# Refining a minibinder against nicotinamide riboside kinase 2

The surface our binder covered was a stretch of beta strand, bordered by helices and loops, where hydrophobic side chains lay among polar and charged ones. It belonged to nicotinamide riboside kinase 2, isoform X1, from Planococcus citri. Every structure and binding outcome here came from computation, not from experiment.

The target sequence: MSSWIVVGFGGVTCGGKTTISNELHKMIPNSVIIHQDDYFHPMGSEVLEYIEEVQHYNWDTVTAIDSERMINDVKQIISCKSHGDGGVLIVEGTLVLHIEQLRRLCDFKYYLTLPYTISKQRRCRKNYEIPDPPLNFDKIVWPAYLRHTEQLEQLDSTIRFVDTNDNDESTVIRNIMSDLSSVRTFNTPSNR

The starting binder, 63 residues long: QAADIELSDDDRELAQVLRRLRARNPSAEFDGNAESLFKLIFGRPFDPDSEADRAFYERYFLQ

A model of the two together, with the target as the first chain:
Amino acid sequence: MSSWIVVGFGGVTCGGKTTISNELHKMIPNSVIIHQDDYFHPMGSEVLEYIEEVQHYNWDTVTAIDSERMINDVKQIISCKSHGDGGVLIVEGTLVLHIEQLRRLCDFKYYLTLPYTISKQRRCRKNYEIPDPPLNFDKIVWPAYLRHTEQLEQLDSTIRFVDTNDNDESTVIRNIMSDLSSVRTFNTPSNR
Amino acid sequence: QAADIELSDDDRELAQVLRRLRARNPSAEFDGNAESLFKLIFGRPFDPDSEADRAFYERYFLQ
């Protein structure tokens, strides 16, 4: 029914999800981006787990995300008609693909990976409003990423795993645009 | 047609959904711009020289 193409980006922290999504948005004028970072439960929520060893909340789990609100927002967009061949909805976030209802809505699914040392270096250089505690990356972020990656490898064979350390940004973007161009959603009500 | 814009029910619905999403997600920029939004809603580019286009964008997406 939907005239929208939905593209999901998951993956490693600081792996380029937001950067690649923004470049795709510039190249696809009829696109919208939804950022999972806008859907975390607020501090003080009962569902958030505090990790005493790290003195930090566990933000790297699906239960930290208000998935119902995110799913509903995605559904509201794609239920609208848009002009021509329709719009492109880009949904990006570390755990987008781990939320089954979001994953099922994606026409294309990309999971970005990095080696440990590159991911840690980029995370440490990032200018956060509240800096990570010293143990956060090694005790929470990276172990969660490893578990999440293993889960997806066994869950959905249509997910494209992309090592963004081995592939430059322009090559990744070109390959994604090629994937999008290979599929046209011609919404005819009749079966041929 | 940009000037004195009348929206179909479908175009109005999409514009209202996008406006609400932008308002609810203030901590990260909703990455629509006038060109992208006009292509989505009207199927044509935003005209920066059009007072009607600028007024529509301000009314629906900057307030």

In the starting model, the binder's first helix laid L14, V17 and L18 across target residues W4, V32, I77 and C80. A loop passed the target's H35 and D38, and the second helix met its P29 and N30. A script chose the substitutions, all in the binder, and each mutant was compared with the best design so far, which I'll call the working design.

## D10->W

D10->W, in the first helix, likely disfavored complex formation. The aspartate had rested against the target's K81, but with tryptophan the binder had no reliably modelled placement. A small acid plausibly suited that lysine-bearing loop better than a bulky ring did. We kept the starting design.

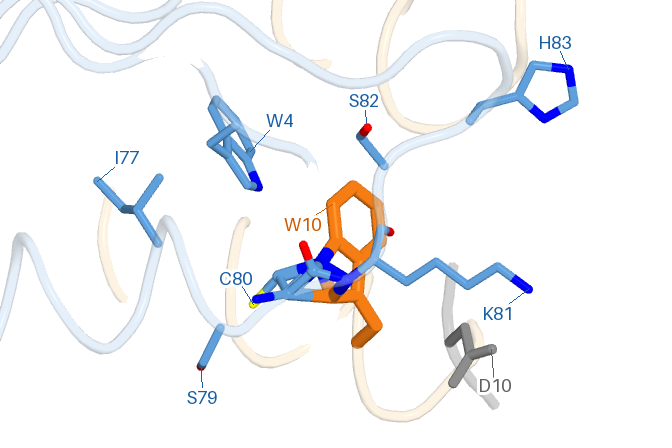
D10->W near target C80, K81 and S82, with the old side chain gray, the new one orange and target residues blue. Throughout, dashed lines are the polar contacts of just the one model drawn; a bond that most other predictions lack is treated as absent in the text.

## K39->Y

The K39->Y mutant, altered in the second helix, was expected to bind more strongly than the working design. Tyrosine touched the same target residues as lysine had, P29 and N30, while hydrogen bonds from binder D11 and the I41 backbone to target H83 disappeared. So the contacts alone didn't explain the gain, though rings often stack well on proline. This mutant became the working design.

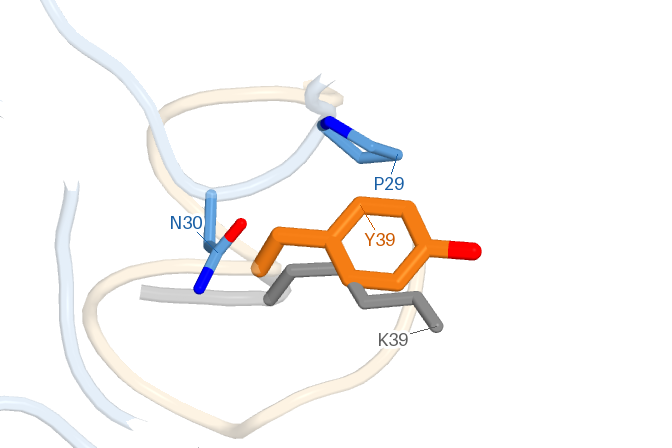
K39->Y beside target P29 and N30.

## R20->K and I41->L

Next we looked at R20->K in the first helix with I41->L in the second, and the prediction was essentially unchanged binding. Arginine had only grazed target Q76, and lysine found no lasting partner. Leucine, like isoleucine, just brushed target H83. These were conservative changes at marginal contacts, and neither was kept.

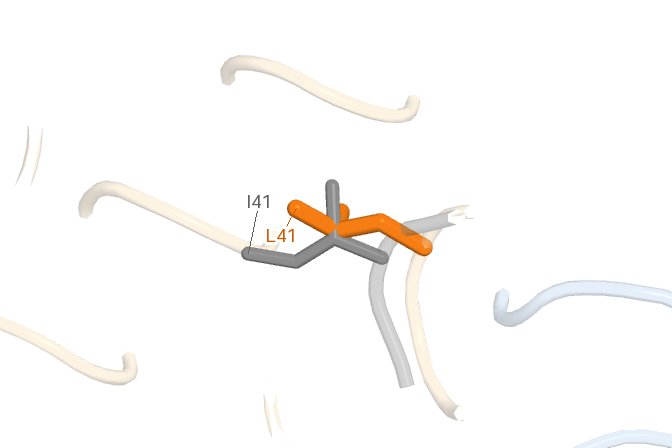
I41->L, with no target residue near enough to be drawn.

## N25->T and S27->W

It seemed that N25->T and S27->W, both in the loop after the first helix, left predicted affinity lower. Threonine lay against target D38, as asparagine had. Serine had skimmed target H35 and D38, whereas tryptophan settled on V32 and I33. That added hydrophobic contact didn't make a better design, although we couldn't tell which substitution was responsible. Both were dropped.

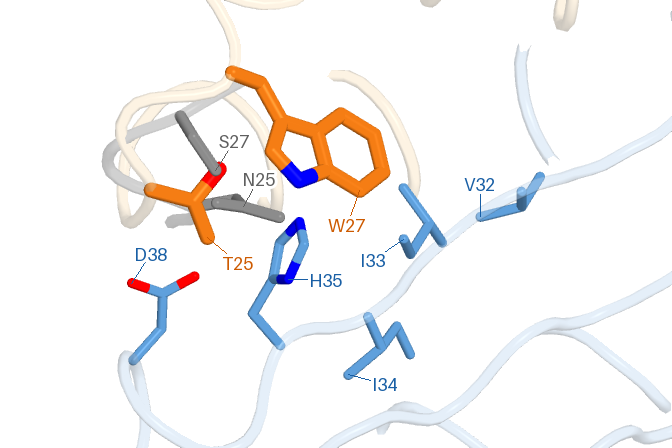
N25->T and S27->W near target V32, I33, H35 and D38.

## N25->I

Introducing N25->I alone was predicted to lower binding. Isoleucine still met target D38, but binder L21 lost touch with target I34. A branched hydrocarbon offers a carboxylate no polar partner, and it may also have strained the loop. Asparagine stayed.

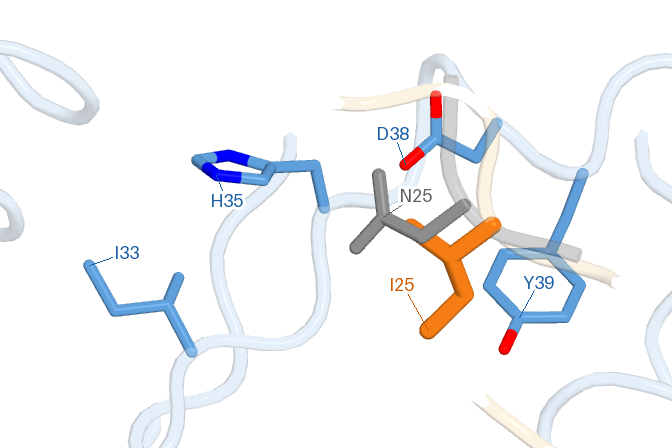
N25->I among target I33, H35, D38 and Y39.

## S36->N and Y60->F

S36->N in the second helix, with Y60->F in the third, likely left complex formation about as it was. Asparagine preserved serine's hydrogen bond to target H25, added one to the P29 backbone and leaned on both residues. Neither ring at position 60 engaged the target. Meanwhile, binder L21 lost target I34, and the L40 backbone lost its hydrogen bond to target S82. Gains and losses may have cancelled, and we kept neither substitution.

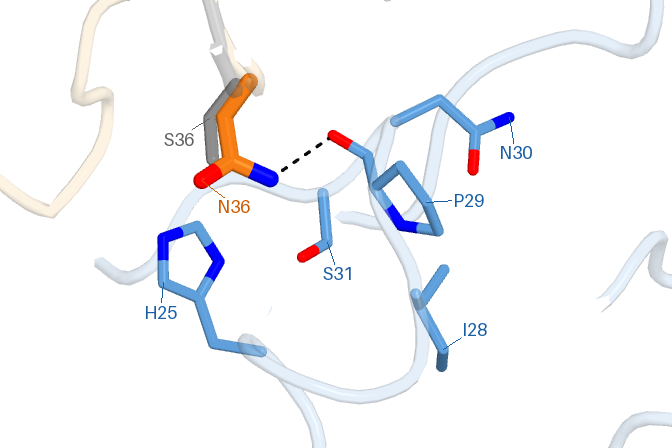
S36->N near target H25, I28 and P29.

## R20->H and D31->S

The mutant carrying R20->H in the first helix and D31->S in the loop was expected to bind more weakly than the working design. Histidine gave up arginine's light touch on target Q76. Aspartate had hydrogen-bonded to target H35 and, through its backbone, to H25, and serine held neither.

Binder N33 picked up contacts with target H25, V32 and I33, but binder L14 and L40 both let go of target S82. Losing the aspartate's bonds was a plausible cause, though it wasn't tested alone. The pair was discarded.

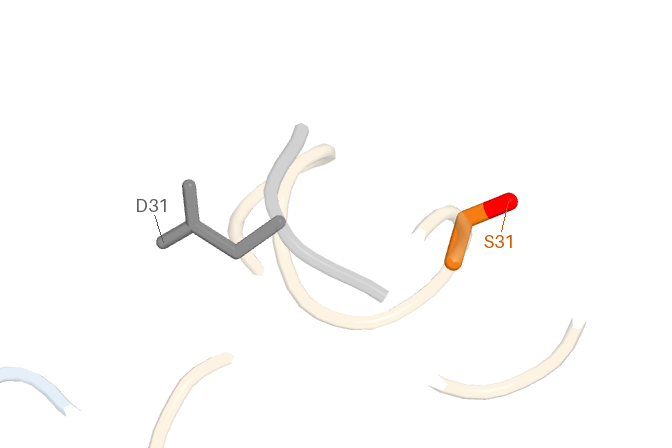
D31->S, with the old binder overlaid on the new pose and no target residue near enough to be drawn.

## L14->R and D31->P

We then looked at L14->R in the first helix with D31->P in the loop, and the prediction was reduced binding. Leucine had nestled against target C80 and S82, and aspartate had bonded to target H25 and H35. The mutant's position was too uncertain for us to read new contacts. Arginine brought charge to a largely nonpolar patch, while proline removed both a carboxylate and a backbone NH. Either could have done harm, and neither was kept.

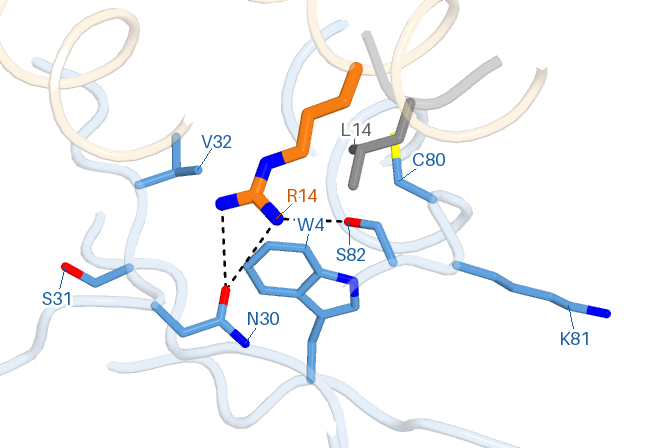
L14->R near target W4, V32, C80 and S82.

## G32->R

It appeared that G32->R, in the second helix, left predicted affinity much higher. Glycine had made no sustained contact, whereas arginine lay against target H25, and the whole binder shifted. Binder D10 gained target C80 and a hydrogen bond to the K81 backbone, and binder E13 bonded to target Q76. In exchange, binder L14, V17 and L21 lost target S82, C80 and D73, respectively.

Because this was a single substitution, it earned the credit. The benefit may have come from reseating the binder, or from replacing a flexible glycine in a helix, as much as from the new contact. This became the working design.

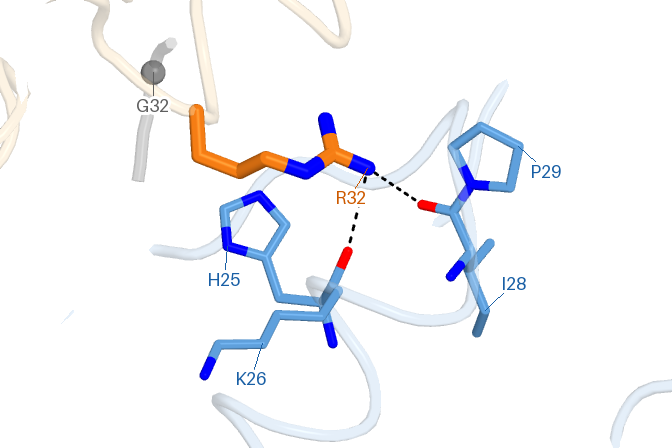
G32->R near target H25, K26, I28 and P29.

## E13->R and L40->H

Introducing E13->R in the first helix and L40->H in the second was predicted to lower binding sharply. Arginine still touched target C80 but lost glutamate's hydrogen bond to Q76. Leucine had covered target W4 and N30. Histidine left W4, touching S82 and bonding to N30 and the H83 backbone, and binder Y39 slipped off target N30. The new polar contacts apparently couldn't repay those losses, and both substitutions were rejected.

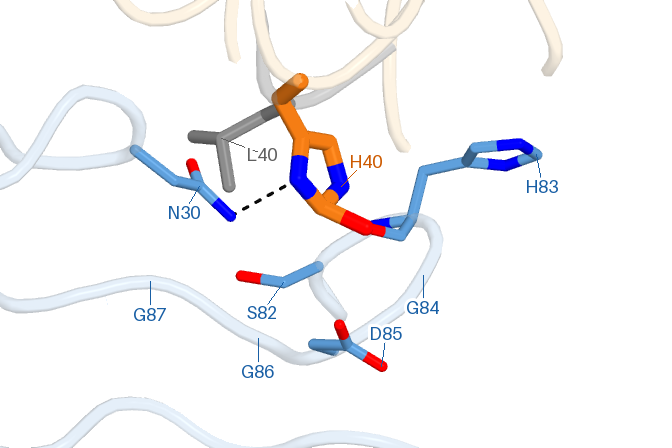
L40->H near target N30, S82 and H83.

## I41->L

I41->L, this time alone, likely disfavored complex formation by a wide margin. Either side chain made only glancing contact with target H83, yet binder D10 lost its hold on target C80 and K81. The local contacts didn't explain so large an effect. Together with R20->K, before the binder shifted, this substitution had looked harmless, so its cost seemed to depend on context. Isoleucine stayed.

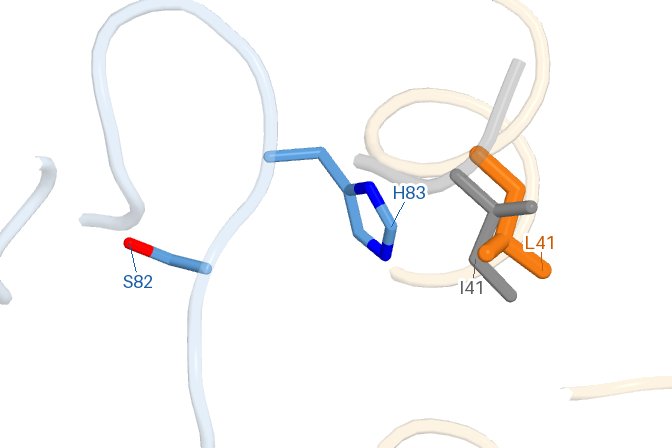
I41->L near target S82 and H83.

## D11->H and E13->H

The mutant with D11->H and E13->H, both in the first helix, was expected to bind less well than the working design. Aspartate had merely brushed target K81 and H83, while histidine there reached C80 and bonded to the K81 backbone. At position 13, however, histidine lost glutamate's contacts with target Q76 and C80. Both mutants that replaced E13 had now lost the Q76 bond and fared worse, suggesting that it mattered, though each carried a second change. We kept both acids.

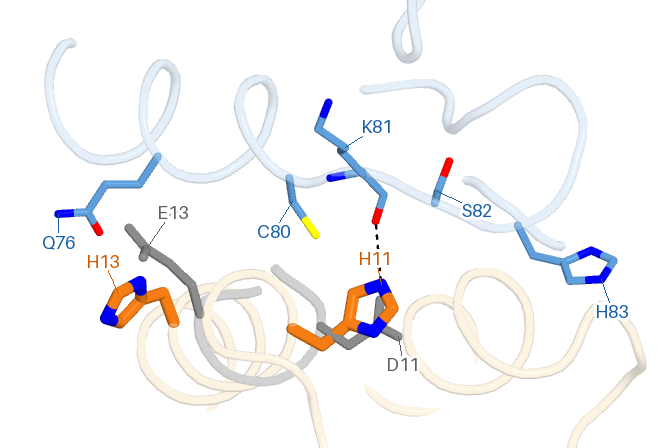
D11->H and E13->H near target Q76, C80, K81 and H83.

## D10->W and G43->W

We looked next at D10->W with G43->W, in the loop after the second helix, and the prediction was greatly reduced binding. At position 10, tryptophan spread over target S79, C80 and K81 but lacked aspartate's bond to the K81 backbone. At 43, where glycine had no regular partner, it covered target N30 and H83 through G86. Binder R24 also reached the target's Y39, while approaching the like-charged R69.

More contact evidently wasn't enough. The lost bond or the loss of a flexible loop glycine may have outweighed it, and we kept neither tryptophan.

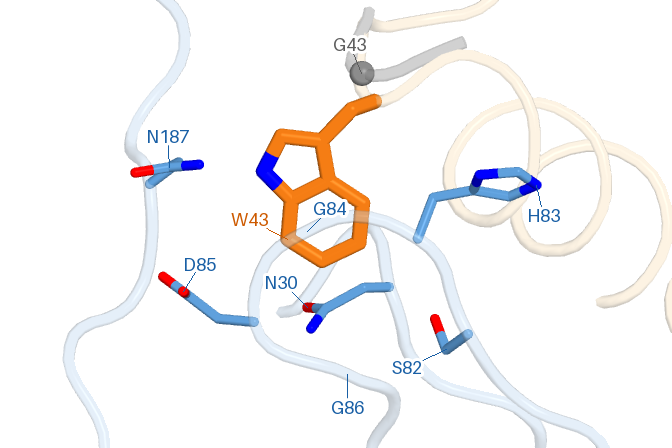
G43->W near target N30, H83, G84, D85 and G86.

## S36->N and Y39->H

It seemed that S36->N with Y39->H, both in the second helix, left predicted affinity about where it was. Serine had bonded to the backbone of target P29 and S31. Asparagine bonded to H25, S31 and the I28 backbone, and rested on P29. Histidine kept tyrosine's contact with target P29 but lost N30. Perhaps one change offset the other, or perhaps neither mattered much. The working design stood.

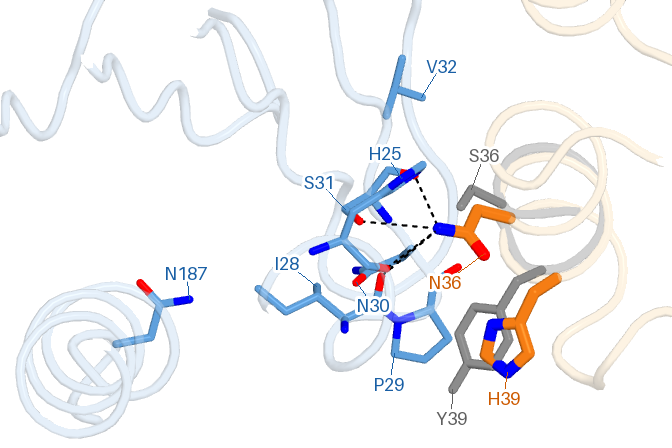
S36->N and Y39->H near target H25, I28, P29, N30 and S31.

## N25->R and S36->N

Introducing N25->R in the loop with S36->N was predicted to raise binding. In the shifted pose, N25 had no consistent partner, but arginine reached target H35 and formed a salt bridge with D38. Asparagine at 36 again traded serine's bonds for a network with target H25, I28 and S31. Binder R24 also bonded to the target's Y39, despite nearing R69.

Earlier mutants with S36->N had been neutral, so I suspected the salt bridge, which neither threonine nor isoleucine could offer. Arginine was never tested alone, though. Both substitutions entered the working design.

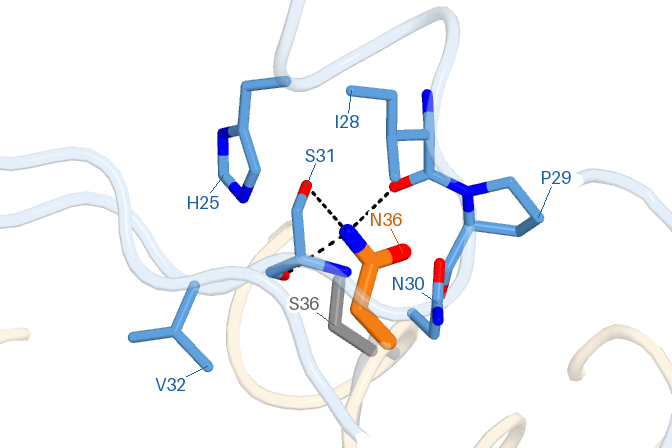
S36->N among target H25, I28, P29 and S31.

## D10->W and V17->N

D10->W with V17->N, both in the first helix, likely disfavored complex formation strongly. Aspartate had held target C80 and the K81 backbone, and valine had sat against target Q76 and I77. No dependable arrangement emerged for the mutant. Tryptophan had already done poorly alone, and a polar amide was probably a poor neighbor for I77. Both were dropped.

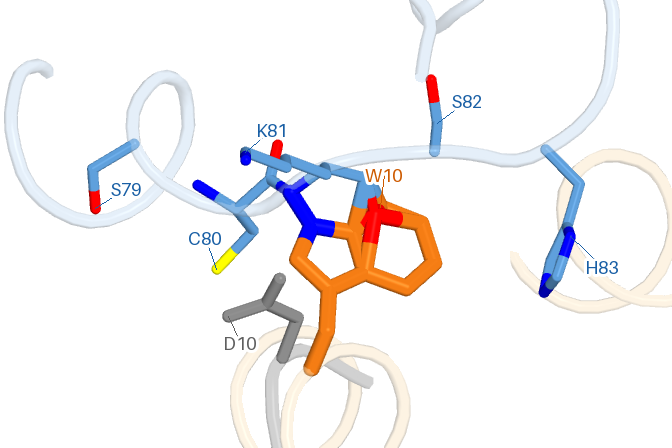
D10->W near target S79, C80 and K81.

## A2->L and L40->M

The mutant with A2->L, near the N-terminus, and L40->M, in the second helix, was expected to bind more strongly than the working design. Neither residue at position 2 engaged the target, and methionine touched target W4 and N30 just as leucine had. The contacts didn't account for the gain. Flexible, nonpolar methionine may have fitted the tryptophan more closely, but a contribution from position 2 couldn't be excluded. Both were kept.

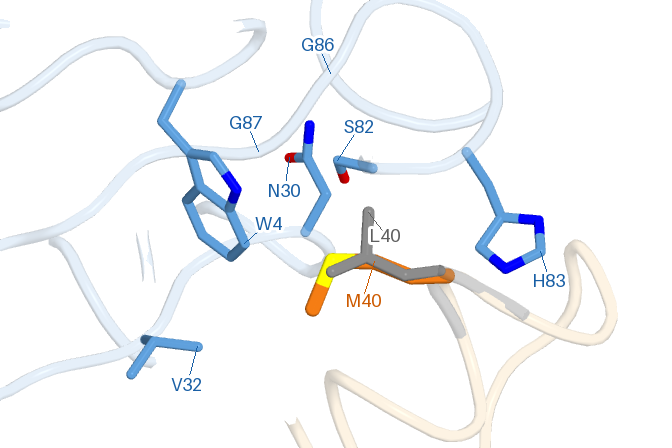
L40->M near target W4, N30 and V32.

## The final design

That mutant was the best overall: QLADIELSDDDRELAQVLRRLRARRPSAEFDRNAENLFYMIFGRPFDPDSEADRAFYERYFLQ

It carried A2->L, N25->R, G32->R, S36->N, K39->Y and L40->M. Its interface was modelled with confidence, and its predicted binding was far better than that of the starting design.

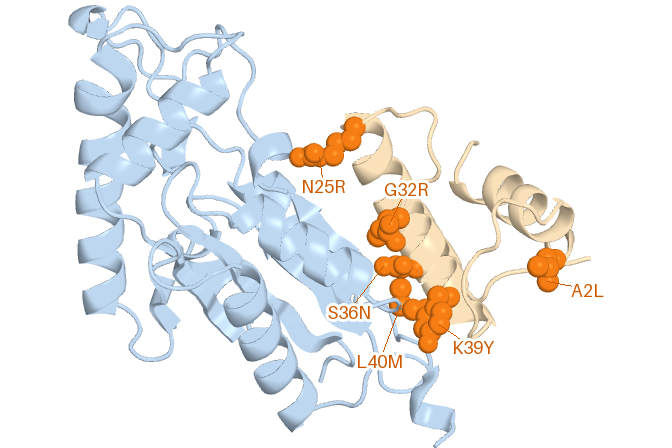
The final complex, with the target pale blue, the binder pale orange and side chains that differ from the start as orange spheres.

## What the predictions favored

The best model covered target W4, V32, I34, I77 and C80 with nonpolar side chains at binder positions 14, 17, 18, 21 and 40. Around that center, the predictions favored acids at binder positions 10 and 13, bonding to the target's K81 backbone and Q76. They also favored arginine at 32 against target H25 and K26, and tyrosine at 39 against target P29. Arginine at 25, paired with target D38, and methionine at 40 had support only from double mutants. Asparagine at 36 fitted the target's polar rim without a clear benefit of its own.

The predictions argued against tryptophan at binder position 10, isoleucine at 25 and, in the shifted pose, leucine at 41. With less certainty, since these came in pairs, they discouraged charged or polar side chains at 14, 17 and 40, replacing E13 or D31, and tryptophans at 27 and 43. On this surface, matching the local chemistry appeared to count for more than adding contact.